Target, a winged helix-turn-helix domain-containing protein: MKKTHKNRLVDYLSKHGSITSLEAIRDLGNTRLSATIHTLRHHDKYIIYSDMVEVENRFGGTTKVARYFADKNPISGELRKTIF

Starting design, a 93-residue minibinder: SDEDDAGLSEEERAFLRNALEHMKYSFRVRVYYFVHERKKSGEMSVEAVRRFGKRKIEEMLRRAKHMSKSFLREARREMKKVLEEILREVEAQ

Backbone model:
Amino acid sequence: MKKTHKNRLVDYLSKHGSITSLEAIRDLGNTRLSATIHTLRHHDKYIIYSDMVEVENRFGGTTKVARYFADKNPISGELRKTIF
Amino acid sequence: SDEDDAGLSEEERAFLRNALEHMKYSFRVRVYYFVHERKKSGEMSVEAVRRFGKRKIEEMLRRAKHMSKSFLREARREMKKVLEEILREVEAQ
């Protein structure tokens, strides 16, 4: 189990609500965000919605990247799990 | 319709209610993210948010096409309510 990457991602999502792969590399040192998200979804049953969003690239334009949005208590930050 | 829900156990009803609440939450935070990003770019308008929200509702329903017709009808209705709430907030700013 990749507890360090998983725990870092859970803490980040609790605080920030969502994440991209670039943010995962920069802030968490995680180069395999999709694998960590897969673990959160299927092993821990966290509810994570994914969608494409536009981000500014360094050339002045935008590119589309996946962003992962955690379902969470907006006050406590506690991530919600499917209860089934 | 109610016929689509006929014969559901209480456990099945709780599952569907939970799924609906999470779909609504996911939709809300996705639209808020869109609004936030459009404000940063200076390209925010009520019509842009409405267009995005309507398109996203149908996209989320397509991703959930395995659910019952009754669930999809209720999910559409509830996400439209969420969108109208957000549009009113945007108009008030």

The site spanned target strand residues Y49, D51, V53, R67 and F69 and loop residues including I47, D71, R80 and F84. The binder's first helix ran across both regions, while its second helix met target Y49, S50 and D51. All structures and effects here were predicted, and none rests on a binding measurement. Each round modified the working design, the best so far, and its replacements were discarded unless noted as kept.

Round 1 replaced N to I at position 18, Y to R at 25 and M to L at 60, which, per the run, appeared to compromise predicted binding. Binder I18 added contact with target I83, and R25 traded a hydrogen bond to the backbone of target K72 for a salt bridge with D71, beside the like-charged R80. L60 lost hold of target Y49, and binder H22 and R63 each lost a hydrogen bond. These costs probably outweighed the gains.

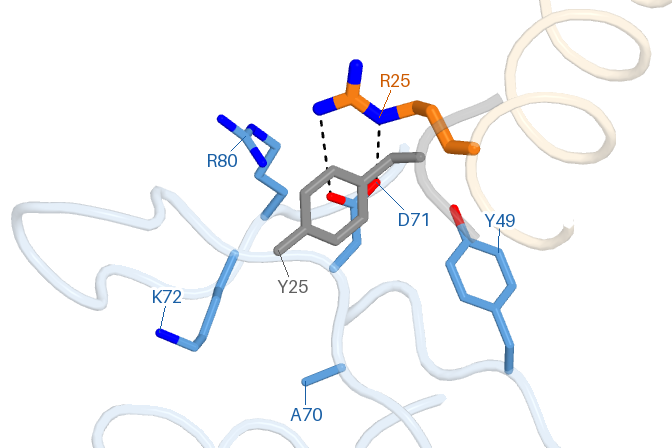
Y to R at position 25 near target D71, K72 and R80, with the old side chain gray, the new one orange and target residues blue. The close-ups each come from a single predicted structure, whose polar contacts are dashed; the discussion ignores those that don't recur across predictions.

If round 2's F to W at position 15, H to Y at 22 and Y to K at 33 were engineered in, the target was predicted to find the binder a far looser partner. No reliable pose emerged. Binder F15 had touched target F84, H22 had hydrogen-bonded to D71, and Y33 had covered V53, R67 and F69. A lysine there may have been repelled by target R67.

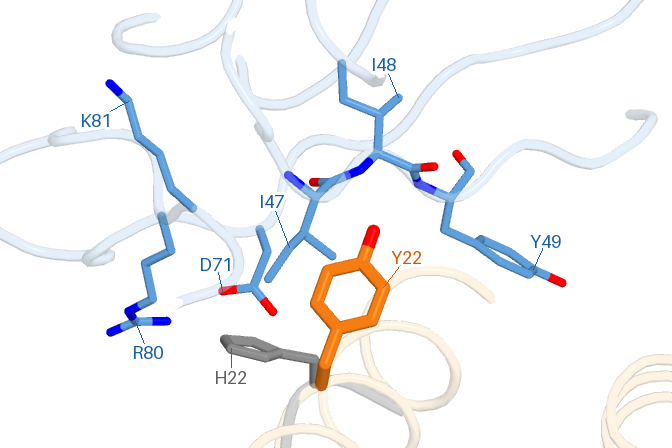
H to Y at position 22, overlaid on the earlier pose, with target I47, D71 and R80.

Judged against the working design, round 3's R to I at position 30 and Y to E at 33 conferred greatly diminished predicted binding. The placement became uncertain. Binder R30 had lain against target Y49 and F69, paired with D51 and hydrogen-bonded to the M52 backbone. Isoleucine can make neither polar link, and glutamate lacks the ring that binder Y33 had offered.

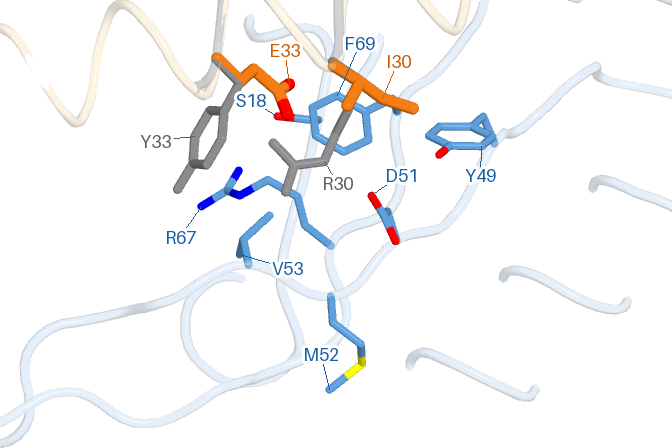
R to I at position 30 and Y to E at 33, overlaid on the earlier pose, with target D51, R67 and F69.

In round 4, predicted binding, given F to L at position 15 and E to R at 37, dropped sharply, leaving no dependable pose. Binder F15 had rested on target F84, and E37 had only grazed E54. Losing an aromatic pairing may have mattered, but such modest contacts hardly explain so large a fall.

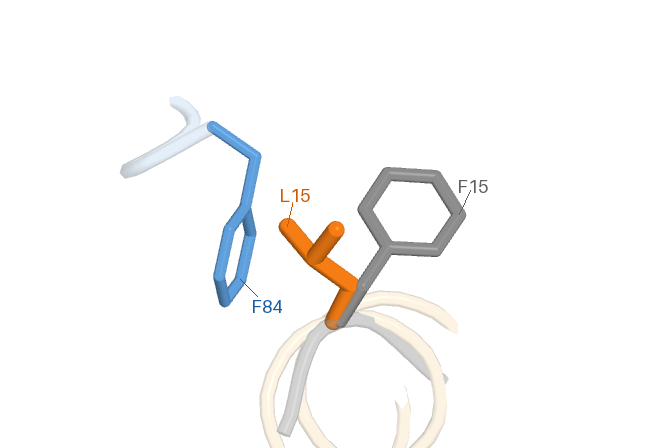
F to L at position 15, overlaid on the earlier pose, with target F84.

Round 5's R to I at position 30 and R to V at 63 appeared to compromise predicted binding severely. The binder found no settled position. Both arginines had formed salt bridges with target D51, and binder R63 had also hydrogen-bonded to the S50 backbone. Short hydrocarbon side chains probably left that acid poorly compensated.

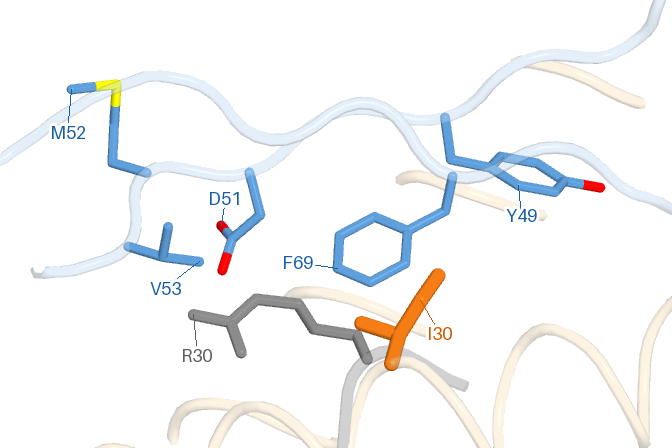
R to I at position 30, with target Y49, D51 and F69.

With round 6's F to R at position 15, Y to R at 33 and K to R at 56, the binder was expected to be a much looser partner. No trustworthy complex formed. Binder position 56 kept a charge suited to target D51, so suspicion fell more on the rings removed from beside target F84 and F69, and on the positive charge introduced near R67.

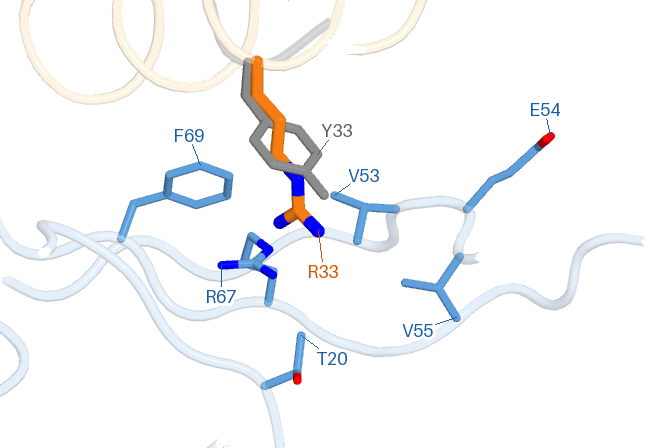
Y to R at position 33, overlaid on the earlier pose, with target V53, R67 and F69.

Against the working design, round 7's K to Y at position 56 and M to I at 60 conferred much weaker predicted binding, without a clear pose. Tyrosine could not reproduce binder K56's salt bridge with target D51. Branched isoleucine may also have lacked the reach that let binder M60 touch target Y49.

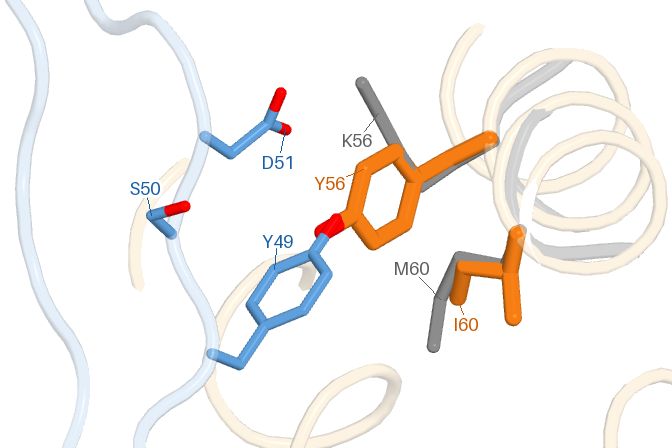
K to Y at position 56 and M to I at 60, overlaid on the earlier pose, with target Y49, S50 and D51.

Predicted binding in round 8, given V to A at position 29, Y to F at 33 and R to G at 63, fell steeply. The pose was unresolved. Binder V29 had touched target F69, and Y33 had hydrogen-bonded to R67. Glycine removed a salt bridge with target D51 and could have loosened the second helix, though the three effects could not be separated.

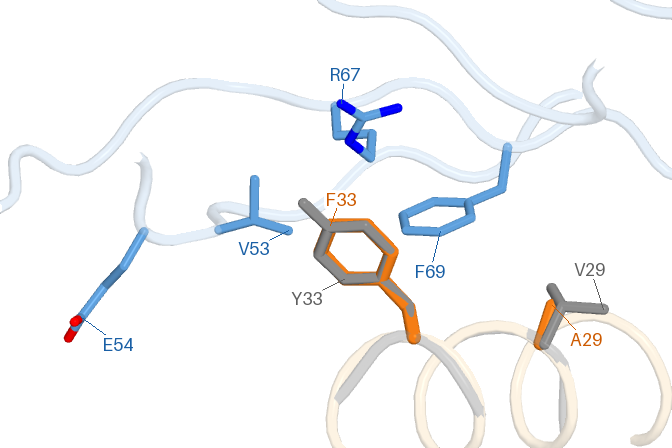
Y to F at position 33 and V to A at 29, overlaid on the earlier pose, with target V53, R67 and F69.

Per the run, round 9's F to H at position 15, S to N at 26 and K to Y at 56 appeared to undermine predicted binding badly. No convincing arrangement remained. Binder position 15 became more polar beside target F84, position 26 grew bulkier against Y49, and position 56 again lost its charge near D51. Any of these could have contributed.

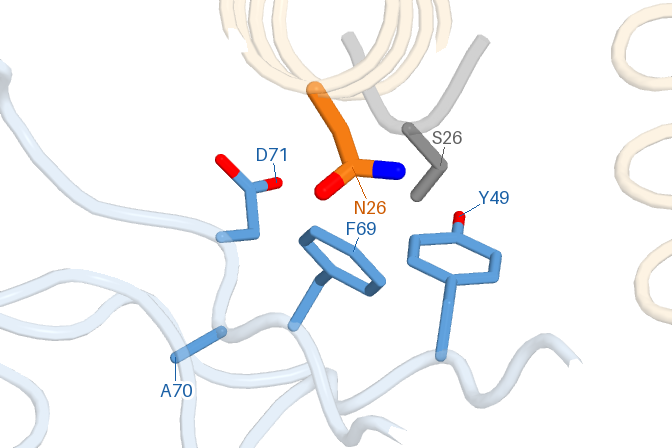
S to N at position 26, with target Y49, F69 and D71.

If round 10's N to W at position 18, H to V at 22 and R to W at 30 were built in, the target was expected to find a far looser partner. Docking was unreliable. Binder N18 had touched target F84, while H22 and R30 had made polar links to D71 and D51. The replacements gave up both links and added bulky rings that may not have fitted.

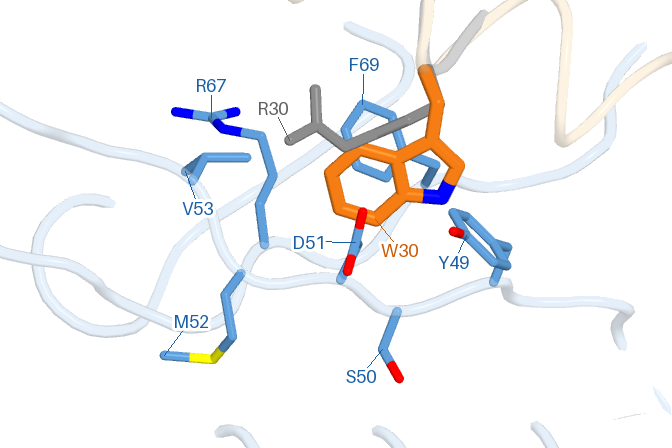
R to W at position 30, overlaid on the earlier pose, with target Y49, D51 and F69.

Compared with the working design, round 11's Y to F at position 25 and Y to R at 33 conferred sharply reduced predicted binding and no firm pose. Binder F25 lacked the hydroxyl that presumably bonded to the target K72 backbone. Arginine at binder position 33 again put a positive charge near target R67, a plausible source of repulsion.

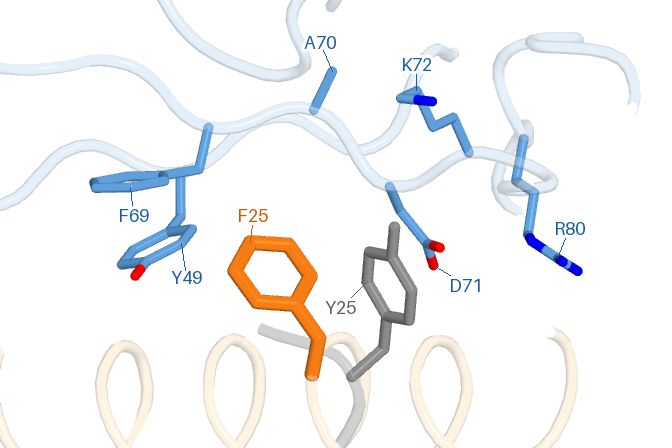
Y to F at position 25, with target D71, K72 and R80.

In round 12, predicted binding, given A to R at position 14 and Y to W at 33, rose. Binder A14 had only brushed target F84, and R14 made no lasting contact. W33 still covered target V53, R67 and F69, without tyrosine's hydrogen bond to R67. A broader ring plausibly suited this patch, although neither replacement was tested alone. Both were kept in the working design.

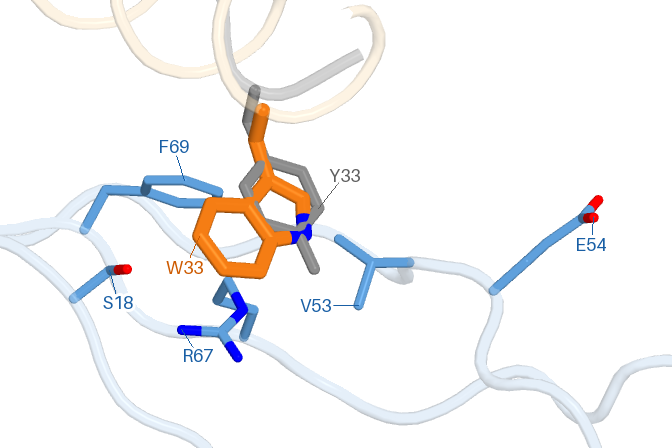
Y to W at position 33, with target V53, R67 and F69.

Round 13's H to L at position 22 and M to E at 60 appeared to damage predicted binding heavily, and the pose became doubtful. Binder H22 had sat among target I47, D71 and R80, a partly charged setting that may disfavor leucine. M60 had only skimmed target Y49, but glutamate there may have brought an unwelcome acid toward D51.

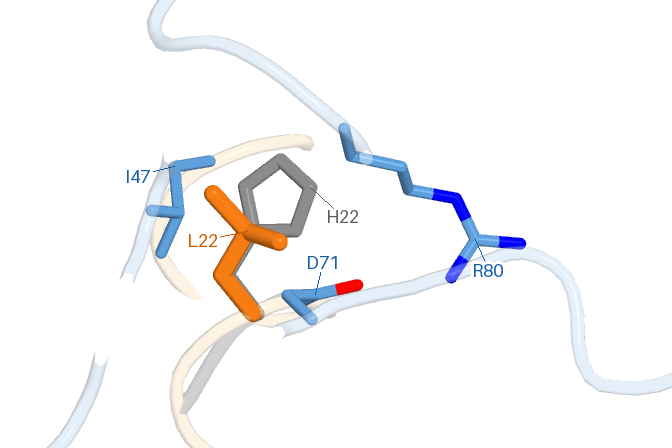
H to L at position 22, overlaid on the earlier pose, with target I47, D71 and R80.

Carrying round 14's S to G at position 26 and V to A at 29, the binder was modelled as a much looser partner, with no credible placement. Binder S26 had touched target Y49, and V29 had touched F69. Glycine offers no side chain and favors helices poorly, so it may have weakened the middle of the binding helix.

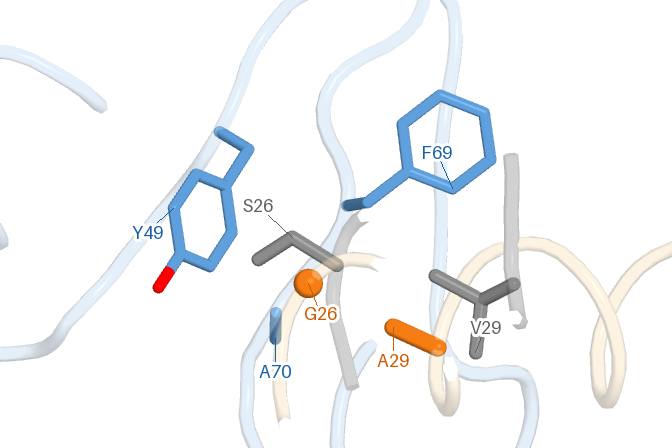
V to A at position 29 and S to G at 26, with target Y49, F69 and A70.

Judged against the working design, round 15's E to L at position 21, H to Q at 22 and V to A at 29 conferred improved predicted binding. The pose shifted. Binder E21 had lacked a steady partner, whereas L21 met hydrophobic target I83. Q22 kept target I47 and exchanged D71 and R80 for T82, while A29 touched A70 and D71 as well as F69, perhaps because a smaller side chain let the helix settle closer.

Elsewhere, binder R14 reached target F84, and N18 gained contact with T82 and a hydrogen bond to the I83 backbone. Binder Y25 and R30 lost their bonds to the target backbone, and W33 left target V53. Since A29 had also appeared in rounds 8 and 14, its effect seemed to depend on the accompanying replacements. All three were kept in the working design.

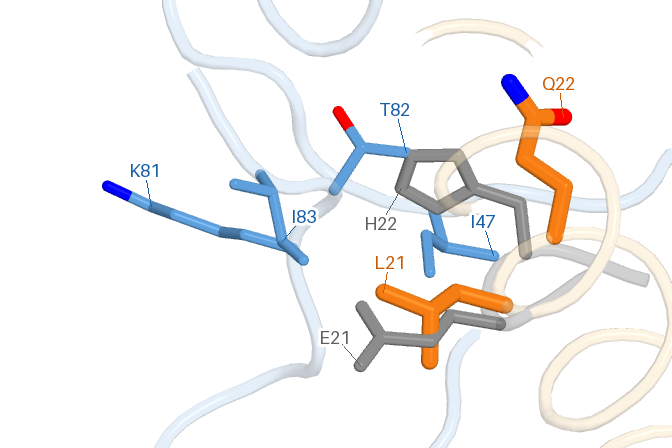
H to Q at position 22 and E to L at 21, with the old binder laid onto the new pose, near target I47, T82 and I83.

Predicted binding in round 16, given R to N at position 28, Y to Q at 32 and R to I at 63, dropped. Binder N28 held target D71 by a hydrogen bond instead of a salt bridge, and Q32 lost a faint contact with it. I63 gave up arginine's links to target D51 and Y49. Binder Y25 also lost a hydrogen bond to target R80, and A29 left F69 and A70. Weaker pairing with both aspartates was a likely cause.

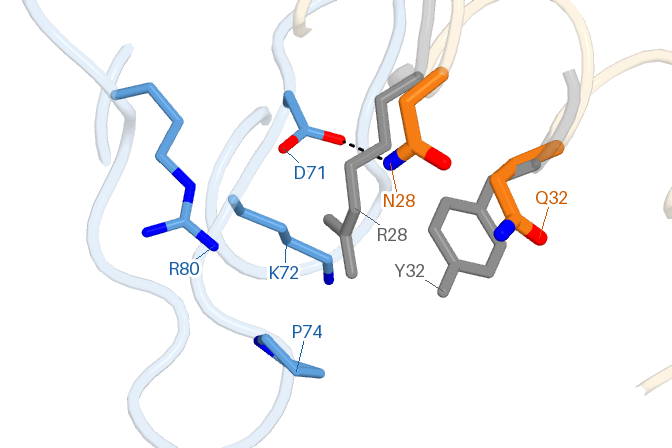
R to N at position 28 and Y to Q at 32, with target D71, K72 and R80.

Per the run, round 17's R to E at position 14 and N to T at 18 appeared to compromise predicted binding severely. Binder E14 no longer reached target F84. T18 touched target T82 and F84 but lacked asparagine's bond to the I83 backbone. Binder L21, Y25 and R28 also lost links to target I83, R80 and D71, respectively, suggesting that the loosening spread along the helix.

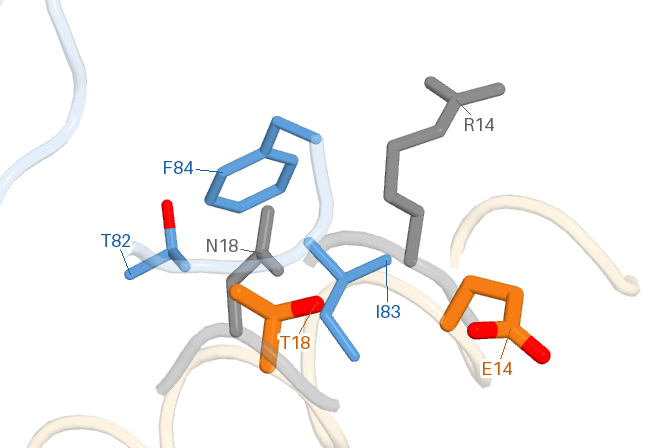
N to T at position 18 and R to E at 14, with target T82, I83 and F84.

If round 18's R to M at position 17, L to I at 21 and M to I at 60 were introduced, the target was predicted to find a far looser partner. No reliable pose survived. Binder R17 and L21 had both leaned on target I83, and M60 on Y49. All the new side chains were hydrophobic, so shape may have mattered, though the contacts left the size of the loss unexplained.

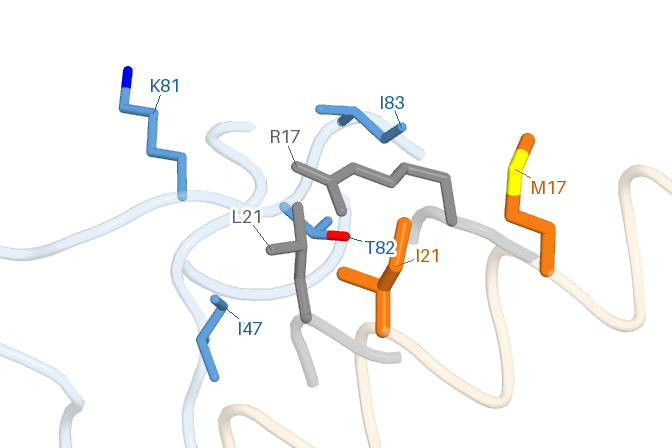
L to I at position 21 and R to M at 17, with target I47, T82 and I83.

The best design came from round 15 and carried A to R at position 14, E to L at 21, H to Q at 22, V to A at 29 and Y to W at 33. It had a confidently modelled interface and far better predicted binding than the start.

Final design: SDEDDAGLSEEERRFLRNALLQMKYSFRARVYWFVHERKKSGEMSVEAVRRFGKRKIEEMLRRAKHMSKSFLREARREMKKVLEEILREVEAQ

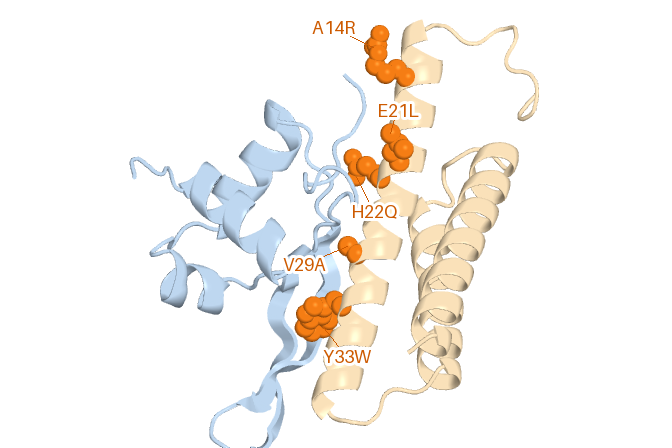
The whole final complex, with the target pale blue, the binder pale orange and side chains that differ from the start as orange spheres.

The predictions favored positive binder side chains at positions 30, 56 and 63 around target D51, and arginine at 28 against D71. Along the target's strands, they favored tryptophan at binder position 33 over R67 and F69, small residues at 26 and 29 against Y49 and F69, and methionine at 60 beside Y49. Toward the target's C-terminal loop, they favored binder Y25 bonding to R80, Q22 against I47 and T82, N18 bonding to the I83 backbone, and L21, R17 and R14 lying against I83 and F84.

They disfavored removing the positive charges around target D51 and, in the binder, placing a charge at 33, glycine at 26 or a hydrophobic residue at 22, or replacing F15 or M60. Because replacements always came in groups, these preferences remain inferences about combinations, and single positions are less certain.